Substitutions in a minibinder against 2-C-methyl-D-erythritol 4-phosphate cytidylyltransferase

The target was 2-C-methyl-D-erythritol 4-phosphate cytidylyltransferase from Nocardia farcinica.

Target sequence: MNDADNDGSVVALVPAAGRGVRLGEKSPKAFVPVGGTPMVRLAVDGLLAAGVVDRIIVMVPAEWVESAVALLPPSEVVRVVVGGAERTDSVRAGLAAAPDAGYFLVHDAARALTPPALIGRIVGELRAGRRAVVPALPVVDTVKSVDAAGVVTGTPDRAALRAVQTPQGFTADLLRAAYAADVPATDDAGLVERLGEPVHTVAGDPLAFKITTPLDLRLAETLLDRRAAL

Starting binder: GRLRRLAQNLYDDLKAQYDIPEDVLDELVRELSDLLEDPDVSIASARQRNGRYTVELEMRPRARILTMRVYDEDGDEINRVALKPRRRR

Predicted structure:
């Protein structure tokens, strides 16, 4: 693909229909506030601020569509659609809502502080011709494999391991093909790997951590306060 | 004007899935525009059938939420897309 052919639209899909049942939450986890602002709002703000995303589709439970629209930034490129029962159903709904997309980014709402520069790196690699790109960090701790009883069975070489983040970026045709099979995977790149296509990494960012615990939430609030002071 | 452009955005998200002709969109926008001429209206909606599907366009002018819904032949809602435009155009 030459430079004249790199104008396909970039559509970010933000699955946000998952419930926060582990903490007794009745609302989707993506709407938990960080410093008074829902995580999904912060994630969408970051996607907008990157300046390389043409449309953002947020997938929420049907009963949350109007509430989600009210909590998201007013913008003509941000759309809310009904997601599905599982994360993959929500991503399928987003894929269907953007049939003309050239590229997709699939992004966790819980990575609310993801820097715009990281988003730009992913899009840059896609436009340069890569078909599947994920951000990744080196693994810092030793990792052990275990059996069903929890007994250690080995120590993988951590120099050959990476901790992946989102957004994960794909050409639209590849991501659609990956979602055509109804097979589970832990991330979207995992579905693409099943097609035998290479998945490339770029440098991730510690700020793109997933907010999953009360400690993560406190850290995110502290980091957000420092951004607001600038 | 502005309503037509915003409705086009939602329509574009739906049209490939449901084979909805553009004249359905035009009729929805015209009918909704007429309903919104009343300054006391808090919610207005218009519906048009395109064969197998019914499409609804709803505006909540104070909240500035525009919603498009698709219903099947049985009247069940099968899709919905919404946006909140910026206050100043």
């Amino acid at each position: 693909m030459n430079d004249a052919d790199n104008d396909g639209s970039v559509v970010a899909l933000v699955p946000a229909a998952g419930r926060g049942v582990r903490l007794g939450e009745k609302s989707p986890k993506a709407f938990v506030p960080v410093g008074g602002t829902p995580m999904v709002r912060l994630a969408v703000d970051g996607l907008l601020a990157a300046g390389v995303v043409d449309r953002i589709i947020v997938m929420v439970p049907a009963e949350w569509v109007e509430s989600a629209v009210a909590l998201l930034p007013p913008s003509e490129v941000v759309r809310v659609v009904v997601g599905g029962a599982e994360r993959t159903d929500s991503v399928r709904a987003g894929l269907a809502a953007a049939p003309d997309a050239g590229y997709f980014l699939v992004h966790d709402a819980a990575r609310a502080l993801t820097p715009p520069a990281l988003i730009g790196r992913i899009v840059g690699e896609l436009r340069a011709g890569r078909r599947a790109v994920v951000p990744a960090l080196p693994v810092v701790d030793t990792v052990k494999s275990v059996d069903a009883a929890g007994v250690v069975t080995g120590t993988p070489d951590r120099a050959a391991l990476r901790a992946v983040q989102t957004p994960q970026g794909f050409t639209a045709d590849l991501l659609r093909a990956a979602y055509a099979a109804d097979v589970p995977a832990t991330d979207d790149a995992g579905l693409v790997e099943r097609l035998g296509e290479p998945v490339h990494t770029v440098a991730g960012d510690p700020l793109a951590f997933k907010i999953t615990t009360p400690l993560d939430l406190r850290l995110a609030e502290t980091l957000l306060d420092r951004r607001a002071a600038l | 004007g502005r309503l037509r452009r915003l409705a086009q955005n939602l329509y574009d998200d739906l049209k490939a899935q449901y084979d909805i002709p553009e004249d359905v969109l035009d009729e929805l926008v015209r009918e909704l525009s007429d309903l919104l001429e009343d300054p006391d209206v808090s919610i207005a909606s218009a519906r048009q059938r395109n064969g197998r599907y019914t499409v609804e366009l709803e505006m909540r002018p104070r909240a500035r939420i525009l919603t498009m819904r698709v219903y099947d032949e049985d009247g069940d809602e099968i899709n919905r897309v919404a946006l909140k435009p910026r206050r100043r155009r």

Every structure and every effect on binding described here was predicted by computation, and none was measured.

1. The first mutant put R5Y+N9M+A82L+K84I into the starting design, the initial incumbent. On the binder's first helix, Arg5 formed a salt bridge with target Glu76, and Asn9 a backbone hydrogen bond with target Arg79. On its fourth strand, Ala82 and Lys84 paired through the main chain with target Val80 and Ser75, respectively. The mutant was predicted to underperform the incumbent badly. It found no reliable docking position, and the damage could not be assigned to any one substitution.

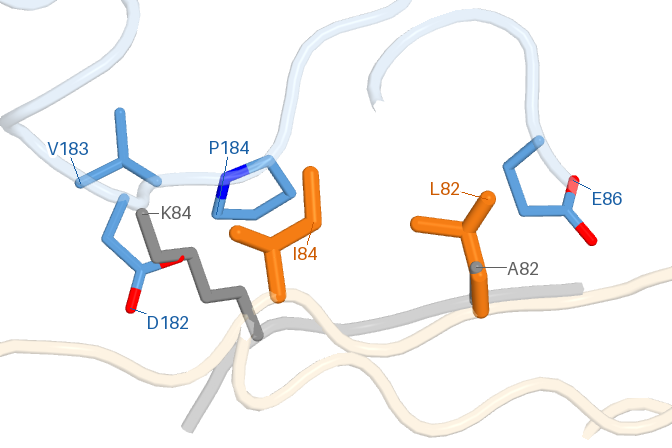
K84I and A82L, with the old binder laid onto the new pose, old side chains in gray, new ones in orange, and target Glu86, Asp182, Val183 and Pro184 in blue. Here and below, any dashes link polar atoms that lie close in one sampled model; the text follows the consensus of the predictions, so the two can differ.

2. R5K+Q17F+I65F+K84I changed Arg5 again, along with loop residue Gln17, which lay against target Ala96, third-strand Ile65, against target Val69, and Lys84, against target Val69 and Pro74. Relative to the incumbent, the modelled interaction was much weaker. No dependable pose emerged. The phenylalanines may have been too bulky, or the changes at 5 and 84 may have been responsible.

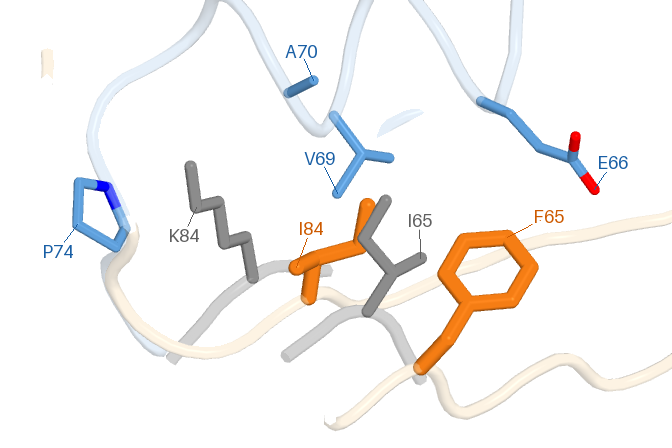
K84I and I65F with target Glu66, Val69, Ala70 and Pro74.

3. R5S+N9E+D12E+K84R replaced the binder's partners for target Glu76, Arg79 and Pro74, plus Asp12, a first-helix residue with no lasting contact. The predicted complex seemed far more loosely bound, and its geometry was uncertain. Removing a positive charge and adding a negative one near target Glu76 was a plausible cause.

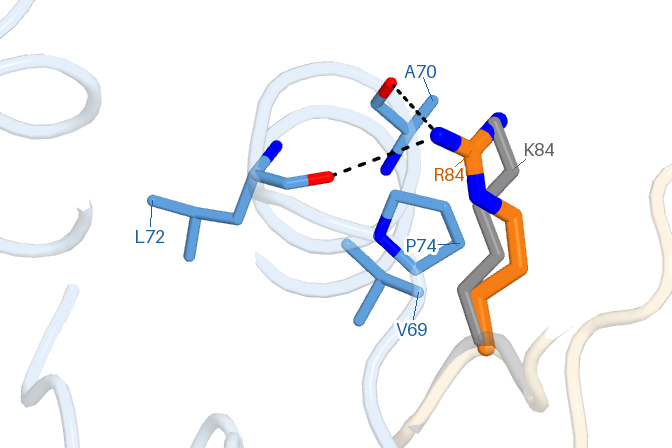
K84R with target Val69, Ala70, Leu72 and Pro74.

4. N9E+Q17E+A63S+P85F altered Asn9 and Gln17, which met target Arg79 and Ala96. Binder Ala63, in a loop, had no regular partner, and Pro85, on the fourth strand, only grazed target Pro74 and Glu76. In the prediction this binder fell far short of the incumbent. Although a glutamate at 9 could in principle pair with target Arg79, there was no trustworthy pose to show it.

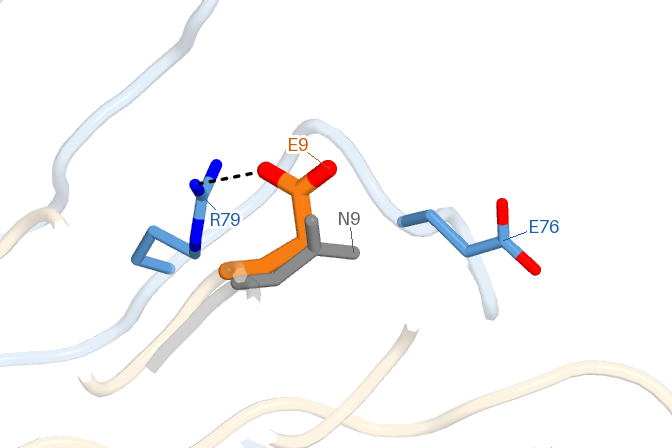
N9E with target Glu76 and Arg79.

5. N9A+A16D+R30E+E37D trimmed Asn9, next to target Arg79, and put a charge on loop residue Ala16, which rested on target Pro99. Arg30 and Glu37, on the binder's second helix, made no persistent contact. The computed interaction became much weaker, with no settled binding mode. The binder had become more acidic, which might suit a site bearing Glu66 and Glu76 poorly, but no single cause was isolated.

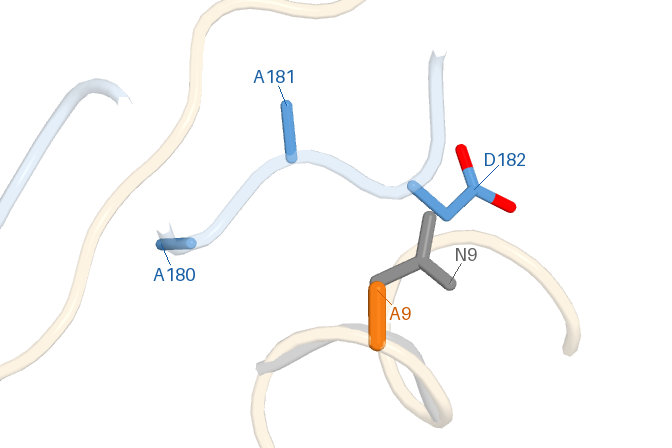
N9A, with the old binder superposed on the new pose, beside target Ala180, Ala181 and Asp182.

6. D13I+K84W replaced first-helix Asp13, which formed salt bridges with target Arg55 and Arg79, and Lys84, which lay along target Val69 and Pro74. The modelled complex looked much looser, and the binder could not be placed with confidence. Lost charge pairing or a bulky indole in place of a slender lysine could have contributed.

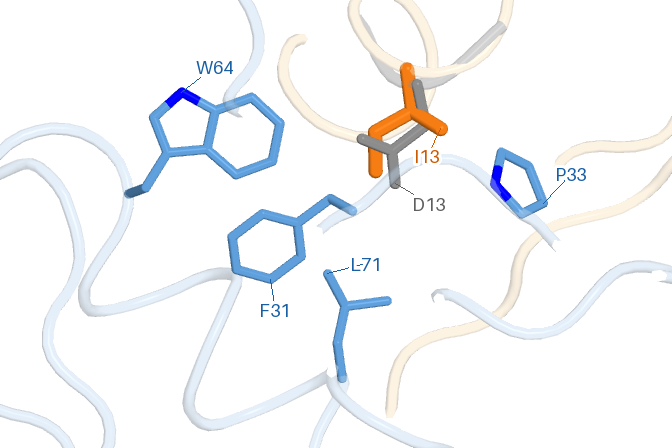
D13I, with the old binder overlaid on the new pose, beside target Phe31, Pro33, Trp64 and Leu71.

7. E58S+R80A changed the binder's sheet. Glu58, on the second strand, had no steady partner. Arg80, on the fourth, hydrogen-bonded to the backbone of target Ala62, leaned on Val65 and formed a salt bridge with Glu66. This mutant was predicted to outperform the incumbent by a wide margin, and it took over. Ala80 now made a main-chain hydrogen bond with target Val82, while Ser58 merely brushed target Glu66. That glutamate gained a salt bridge from binder Arg60 and packing from binder Ile65. Removing the long arginine probably let the strands pair further, although the two substitutions were never tested apart.

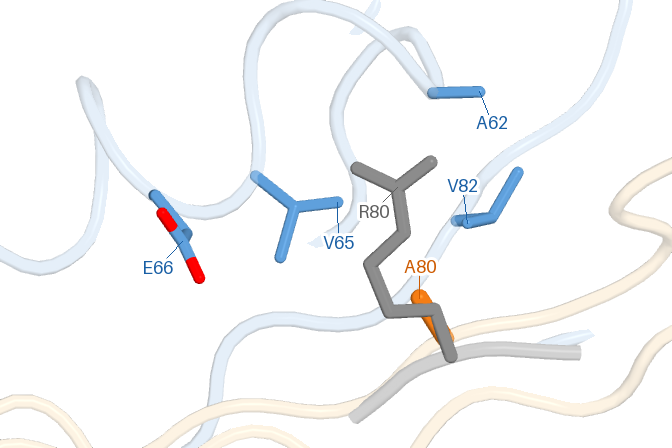
R80A with target Ala62, Val65, Glu66 and Val82.

8. L35K, made on the new incumbent, changed a second-helix leucine with no sustained target contact. It made the predicted interaction far weaker and left the pose undefined. Interface contacts did not explain this; the charge may have disturbed the binder's own hydrophobic packing.

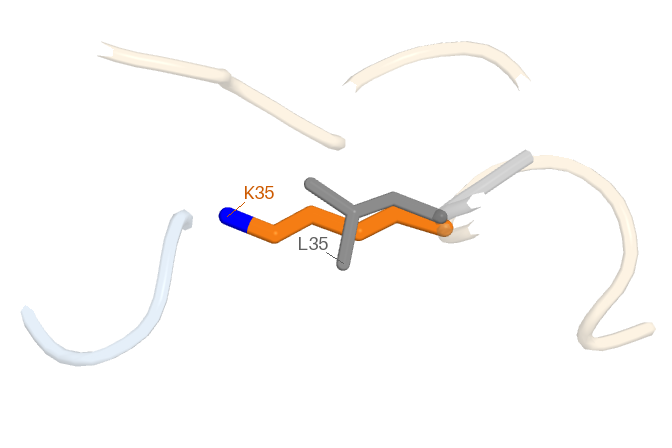
L35K, with the old binder laid onto the new pose.

9. N9L+D13P replaced binder Asn9 and Asp13, which both engaged target Arg79, with the aspartate also pairing with target Arg55. The complex seemed far more loosely bound in the model and had no convincing arrangement. The loss of the aspartate's charge, or strain from proline in the helix as it was then packed, could have been to blame.

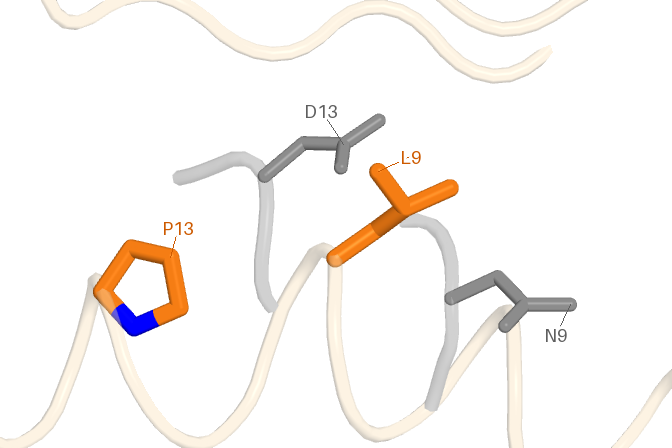
D13P and N9L, with the old binder superposed on the new pose.

10. L6Y+T67N+A82D+P85W changed first-helix Leu6, against target Glu76, and third-strand Thr67, hydrogen-bonded to target Glu66. It also replaced the lightly engaged Pro85, and Ala82, which by now sat on target Val69 while pairing with Val80. The mutant was predicted to perform far below the incumbent, without a credible pose. A carboxylate against a valine was one suspect among the four changes.

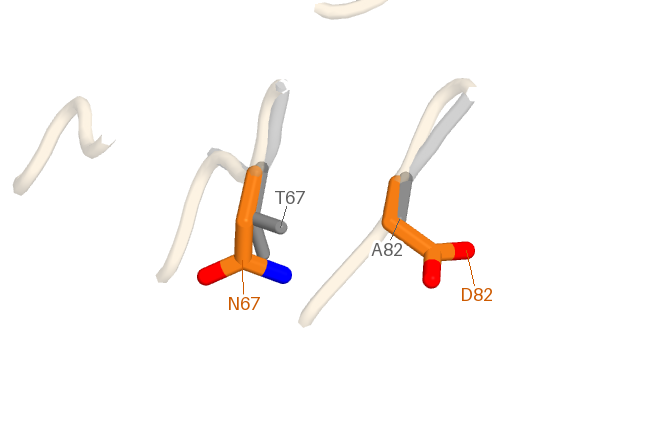
A82D and T67N, with the old binder overlaid on the new pose.

11. Q17V+L83E replaced Gln17, on target Ala96, and fourth-strand Leu83, on target Arg79. Relative to the incumbent, the computed interaction was much weaker, and no firm docking resulted. Leu83 may also have helped hold the binder's sheet against its helix, a job ill suited to glutamate, but the valine's share was unknown.

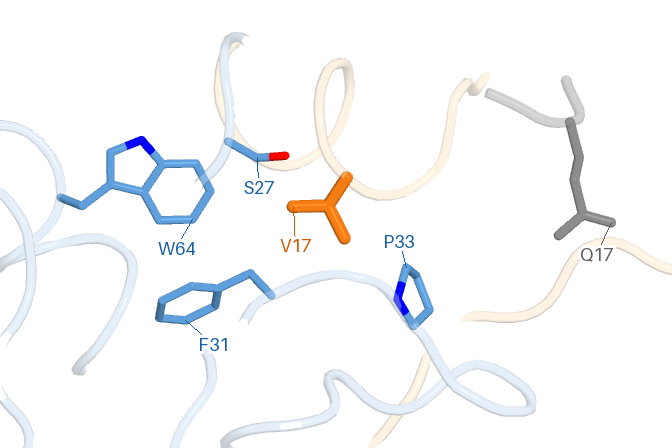
Q17V, with the old binder laid onto the new pose, beside target Ser27, Phe31, Pro33 and Trp64.

12. D13P alone removed the aspartate that paired with target Arg55 and Arg79. The predicted complex seemed much more loosely bound, again with no reliable geometry. In this background the proline was enough to do the harm, perhaps because it lacks both the charge and the amide hydrogen that a helix normally uses.

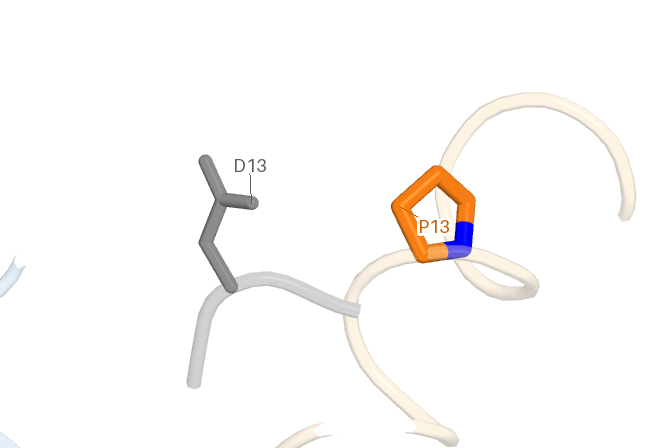
D13P, with the old binder superposed on the new pose.

13. N9L+Y11A+D13P+R88E revisited the pair facing target Arg79 and added changes at first-helix Tyr11 and tail residue Arg88, neither in regular contact with the target. The binder was predicted to outperform the incumbent, and all four substitutions were carried forward. Leu9 packed against target Glu76 and Arg79 and kept the backbone hydrogen bond, while Pro13 lay on target Arg79 and Ala97. Binder Lys84 gained hydrogen bonds to the backbone of target Ala70 and Leu72, whereas binder Gln17 and Leu83 lost their packing on the target. Comparison with mutant 9 showed that Y11A, R88E or both made the difference. Removing the tyrosine might have let the helix accommodate proline, but the contacts did not establish this.

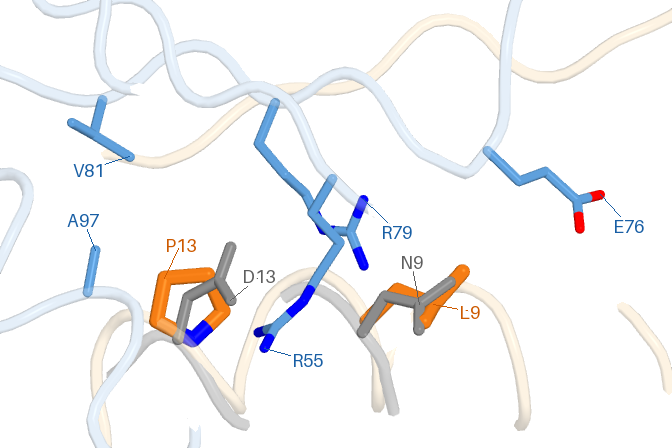
D13P and N9L with target Arg55, Glu76, Arg79, Val81 and Ala97.

14. V81H replaced the binder's fourth-strand valine, which nestled against Arg79 and Val81 of the target. It made the modelled interaction far weaker, and the binder lost its defined position. A larger, polar imidazole probably fitted poorly where a compact, strand-favoring side chain had met a nonpolar surface.

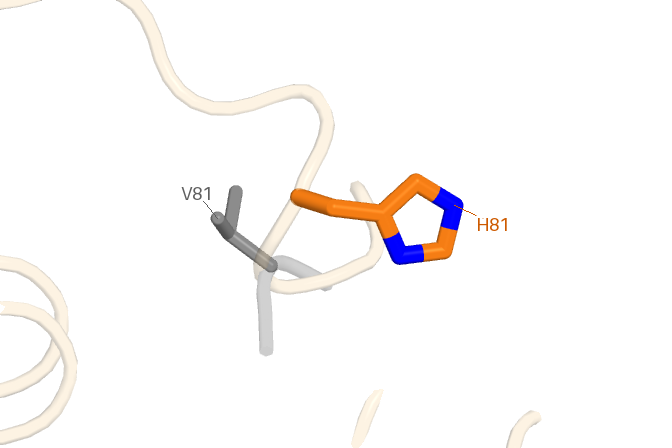
V81H, with the old binder overlaid on the new pose.

15. R5S+E27D removed the arginine that paired with target Glu76 and shortened second-helix Glu27, which had no stable contact. The predicted complex seemed far looser. The binder still docked, but Ser5 held no contact, Leu9 lost its hydrogen bond to target Arg79, and Arg60 and Ile65 stopped packing against target Glu66. Loss of the salt bridge was the likelier cause, though E27D was not excluded.

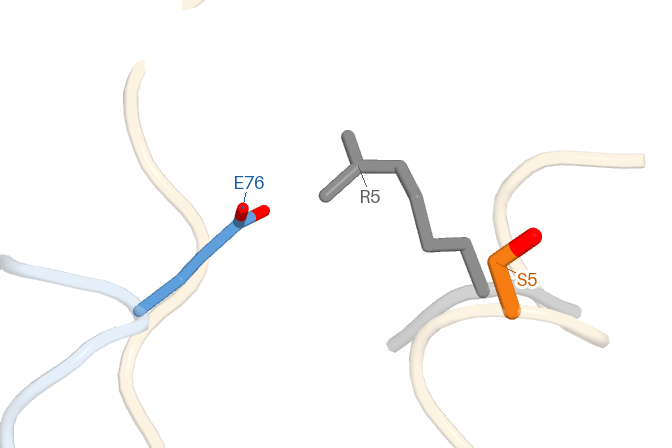
R5S with target Glu76.

16. R5D+P13D+A16D+L36E reversed the charge facing target Glu76 and replaced Pro13, which lay on target Arg79 and Ala97. Binder Ala16 only skimmed target Ala96, and second-helix Leu36 had no consistent partner. The mutant was predicted to perform about like the incumbent, which was retained. Asp5 was disengaged, and binder Leu6, Leu9 and Ile65 lost some packing. However, Asp13 restored the salt bridges with target Arg55 and Arg79, and Asp16 met target Pro99. Binder Lys15 reached target Pro99 and formed a salt bridge with Asp100, and Gln17 returned to target Ala96. Gains at this end of the helix apparently offset losses at the other.

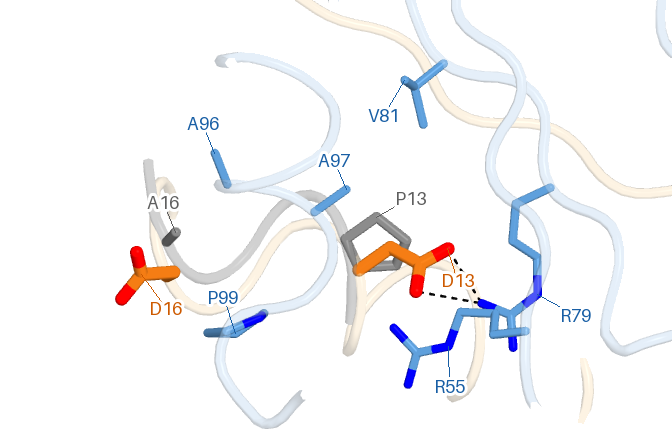
P13D and A16D with target Arg55, Arg79, Val81, Ala96, Ala97 and Pro99.

17. P85Y replaced the fourth-strand proline that glanced off target Pro74 and Glu76. It made the predicted interaction slightly stronger, and the mutant became the incumbent. Tyr85 itself scarcely reached target Pro74, while binder Arg2 lost its salt bridge with target Glu76, and Arg60 its packing on target Glu66. The contacts did not explain the small gain; tyrosine may simply have suited a strand better.

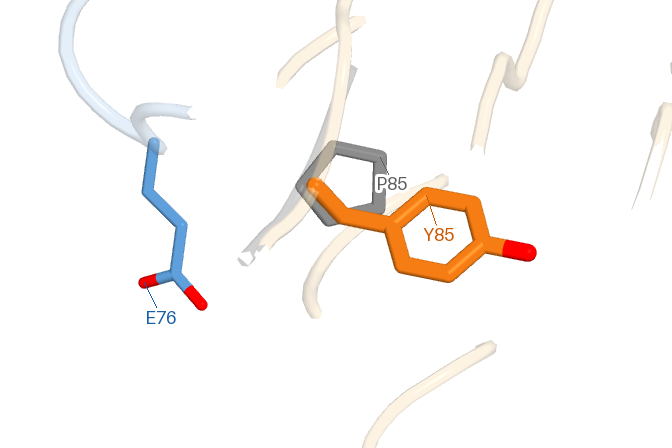
P85Y with target Glu76.

18. R86D reversed the charge of a binder loop residue resting on target Pro74. The modelled complex seemed about as tightly bound, and the incumbent stayed. Asp86 kept that contact, and binder Arg60 packed against target Glu66 again. Charge seemed to matter little here, as might be expected opposite a proline.

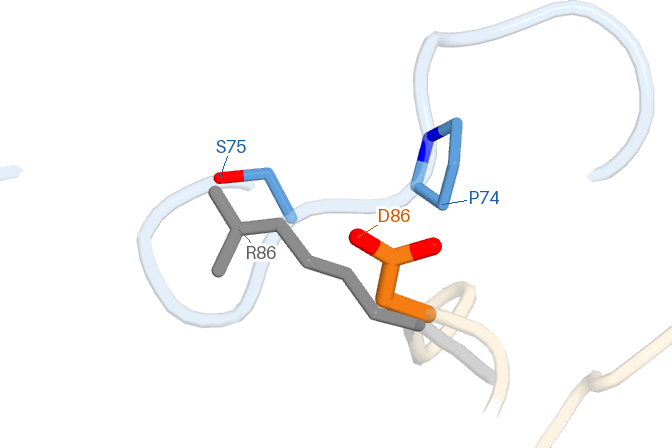
R86D with target Pro74 and Ser75.

19. A82F enlarged the binder alanine that sat on target Val69 and paired with target Val80. The mutant was predicted to underperform the incumbent severely, with no well-defined pose. The ring probably had no room against the target helix and kept the strands apart. That would also fit the results with leucine and aspartate here, although those came with other substitutions.

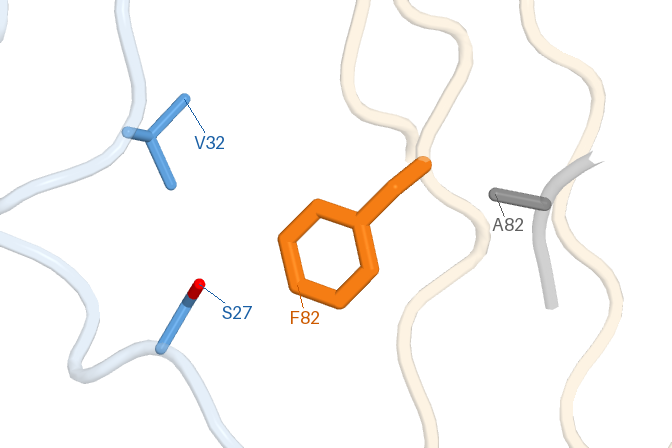
A82F, with the old binder laid onto the new pose, beside target Ser27 and Val32.

The best design overall was mutant 17, carrying N9L+Y11A+D13P+E58S+R80A+P85Y+R88E. It was predicted to bind far better than the starting design, and its interface was modelled with confidence.

Final binder: GRLRRLAQLLADPLKAQYDIPEDVLDELVRELSDLLEDPDVSIASARQRNGRYTVELSMRPRARILTMRVYDEDGDEINAVALKYRRER

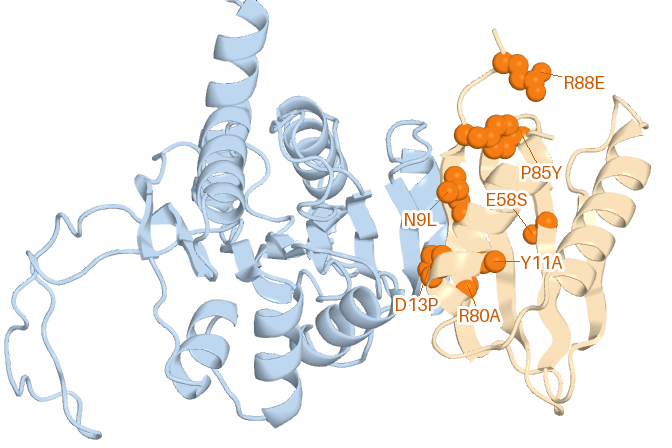
The whole final complex, with the target in pale blue, the binder in pale orange and the side chains that differ from the start as orange spheres.

The predictions favored a binder whose fourth strand paired with the target's main chain, joining positions 80, 82 and 84 to target Val82, Val80 and Ser75. Compact side chains suited this stretch: alanine at 80 against target Val65, valine at 81 against target Arg79 and Val81, and alanine at 82 against target Val69. Ala80 arrived together with Ser58, so they shared the credit. Binder Lys84 hydrogen-bonded to the backbone of target Ala70 and Leu72, and every mutant replacing it fared badly, though none changed it alone. Nearby, binder Arg60, Thr67 and Arg69 supplied charge and hydrogen bonding to target Glu66, and Ile65 covered target Val69 and Ala70.

On the first helix, the predictions favored Arg5, Leu6 and Leu9 around target Glu76, with Leu9 also on target Arg79. Losing Arg5 was tolerated only when new contacts formed around the helix's far end. Position 13 could be an aspartate facing target Arg55 and Arg79, or a proline on target Ala97, but proline succeeded only in the company of N9L+Y11A+R88E. Further along the chain, tyrosine was slightly preferred to proline at 85, and 86 accepted either charge. The clearest things to avoid were histidine at 81, a bulky ring at 82, proline introduced alone at 13, and lysine in place of Leu35, even though that leucine made no lasting contact with the target.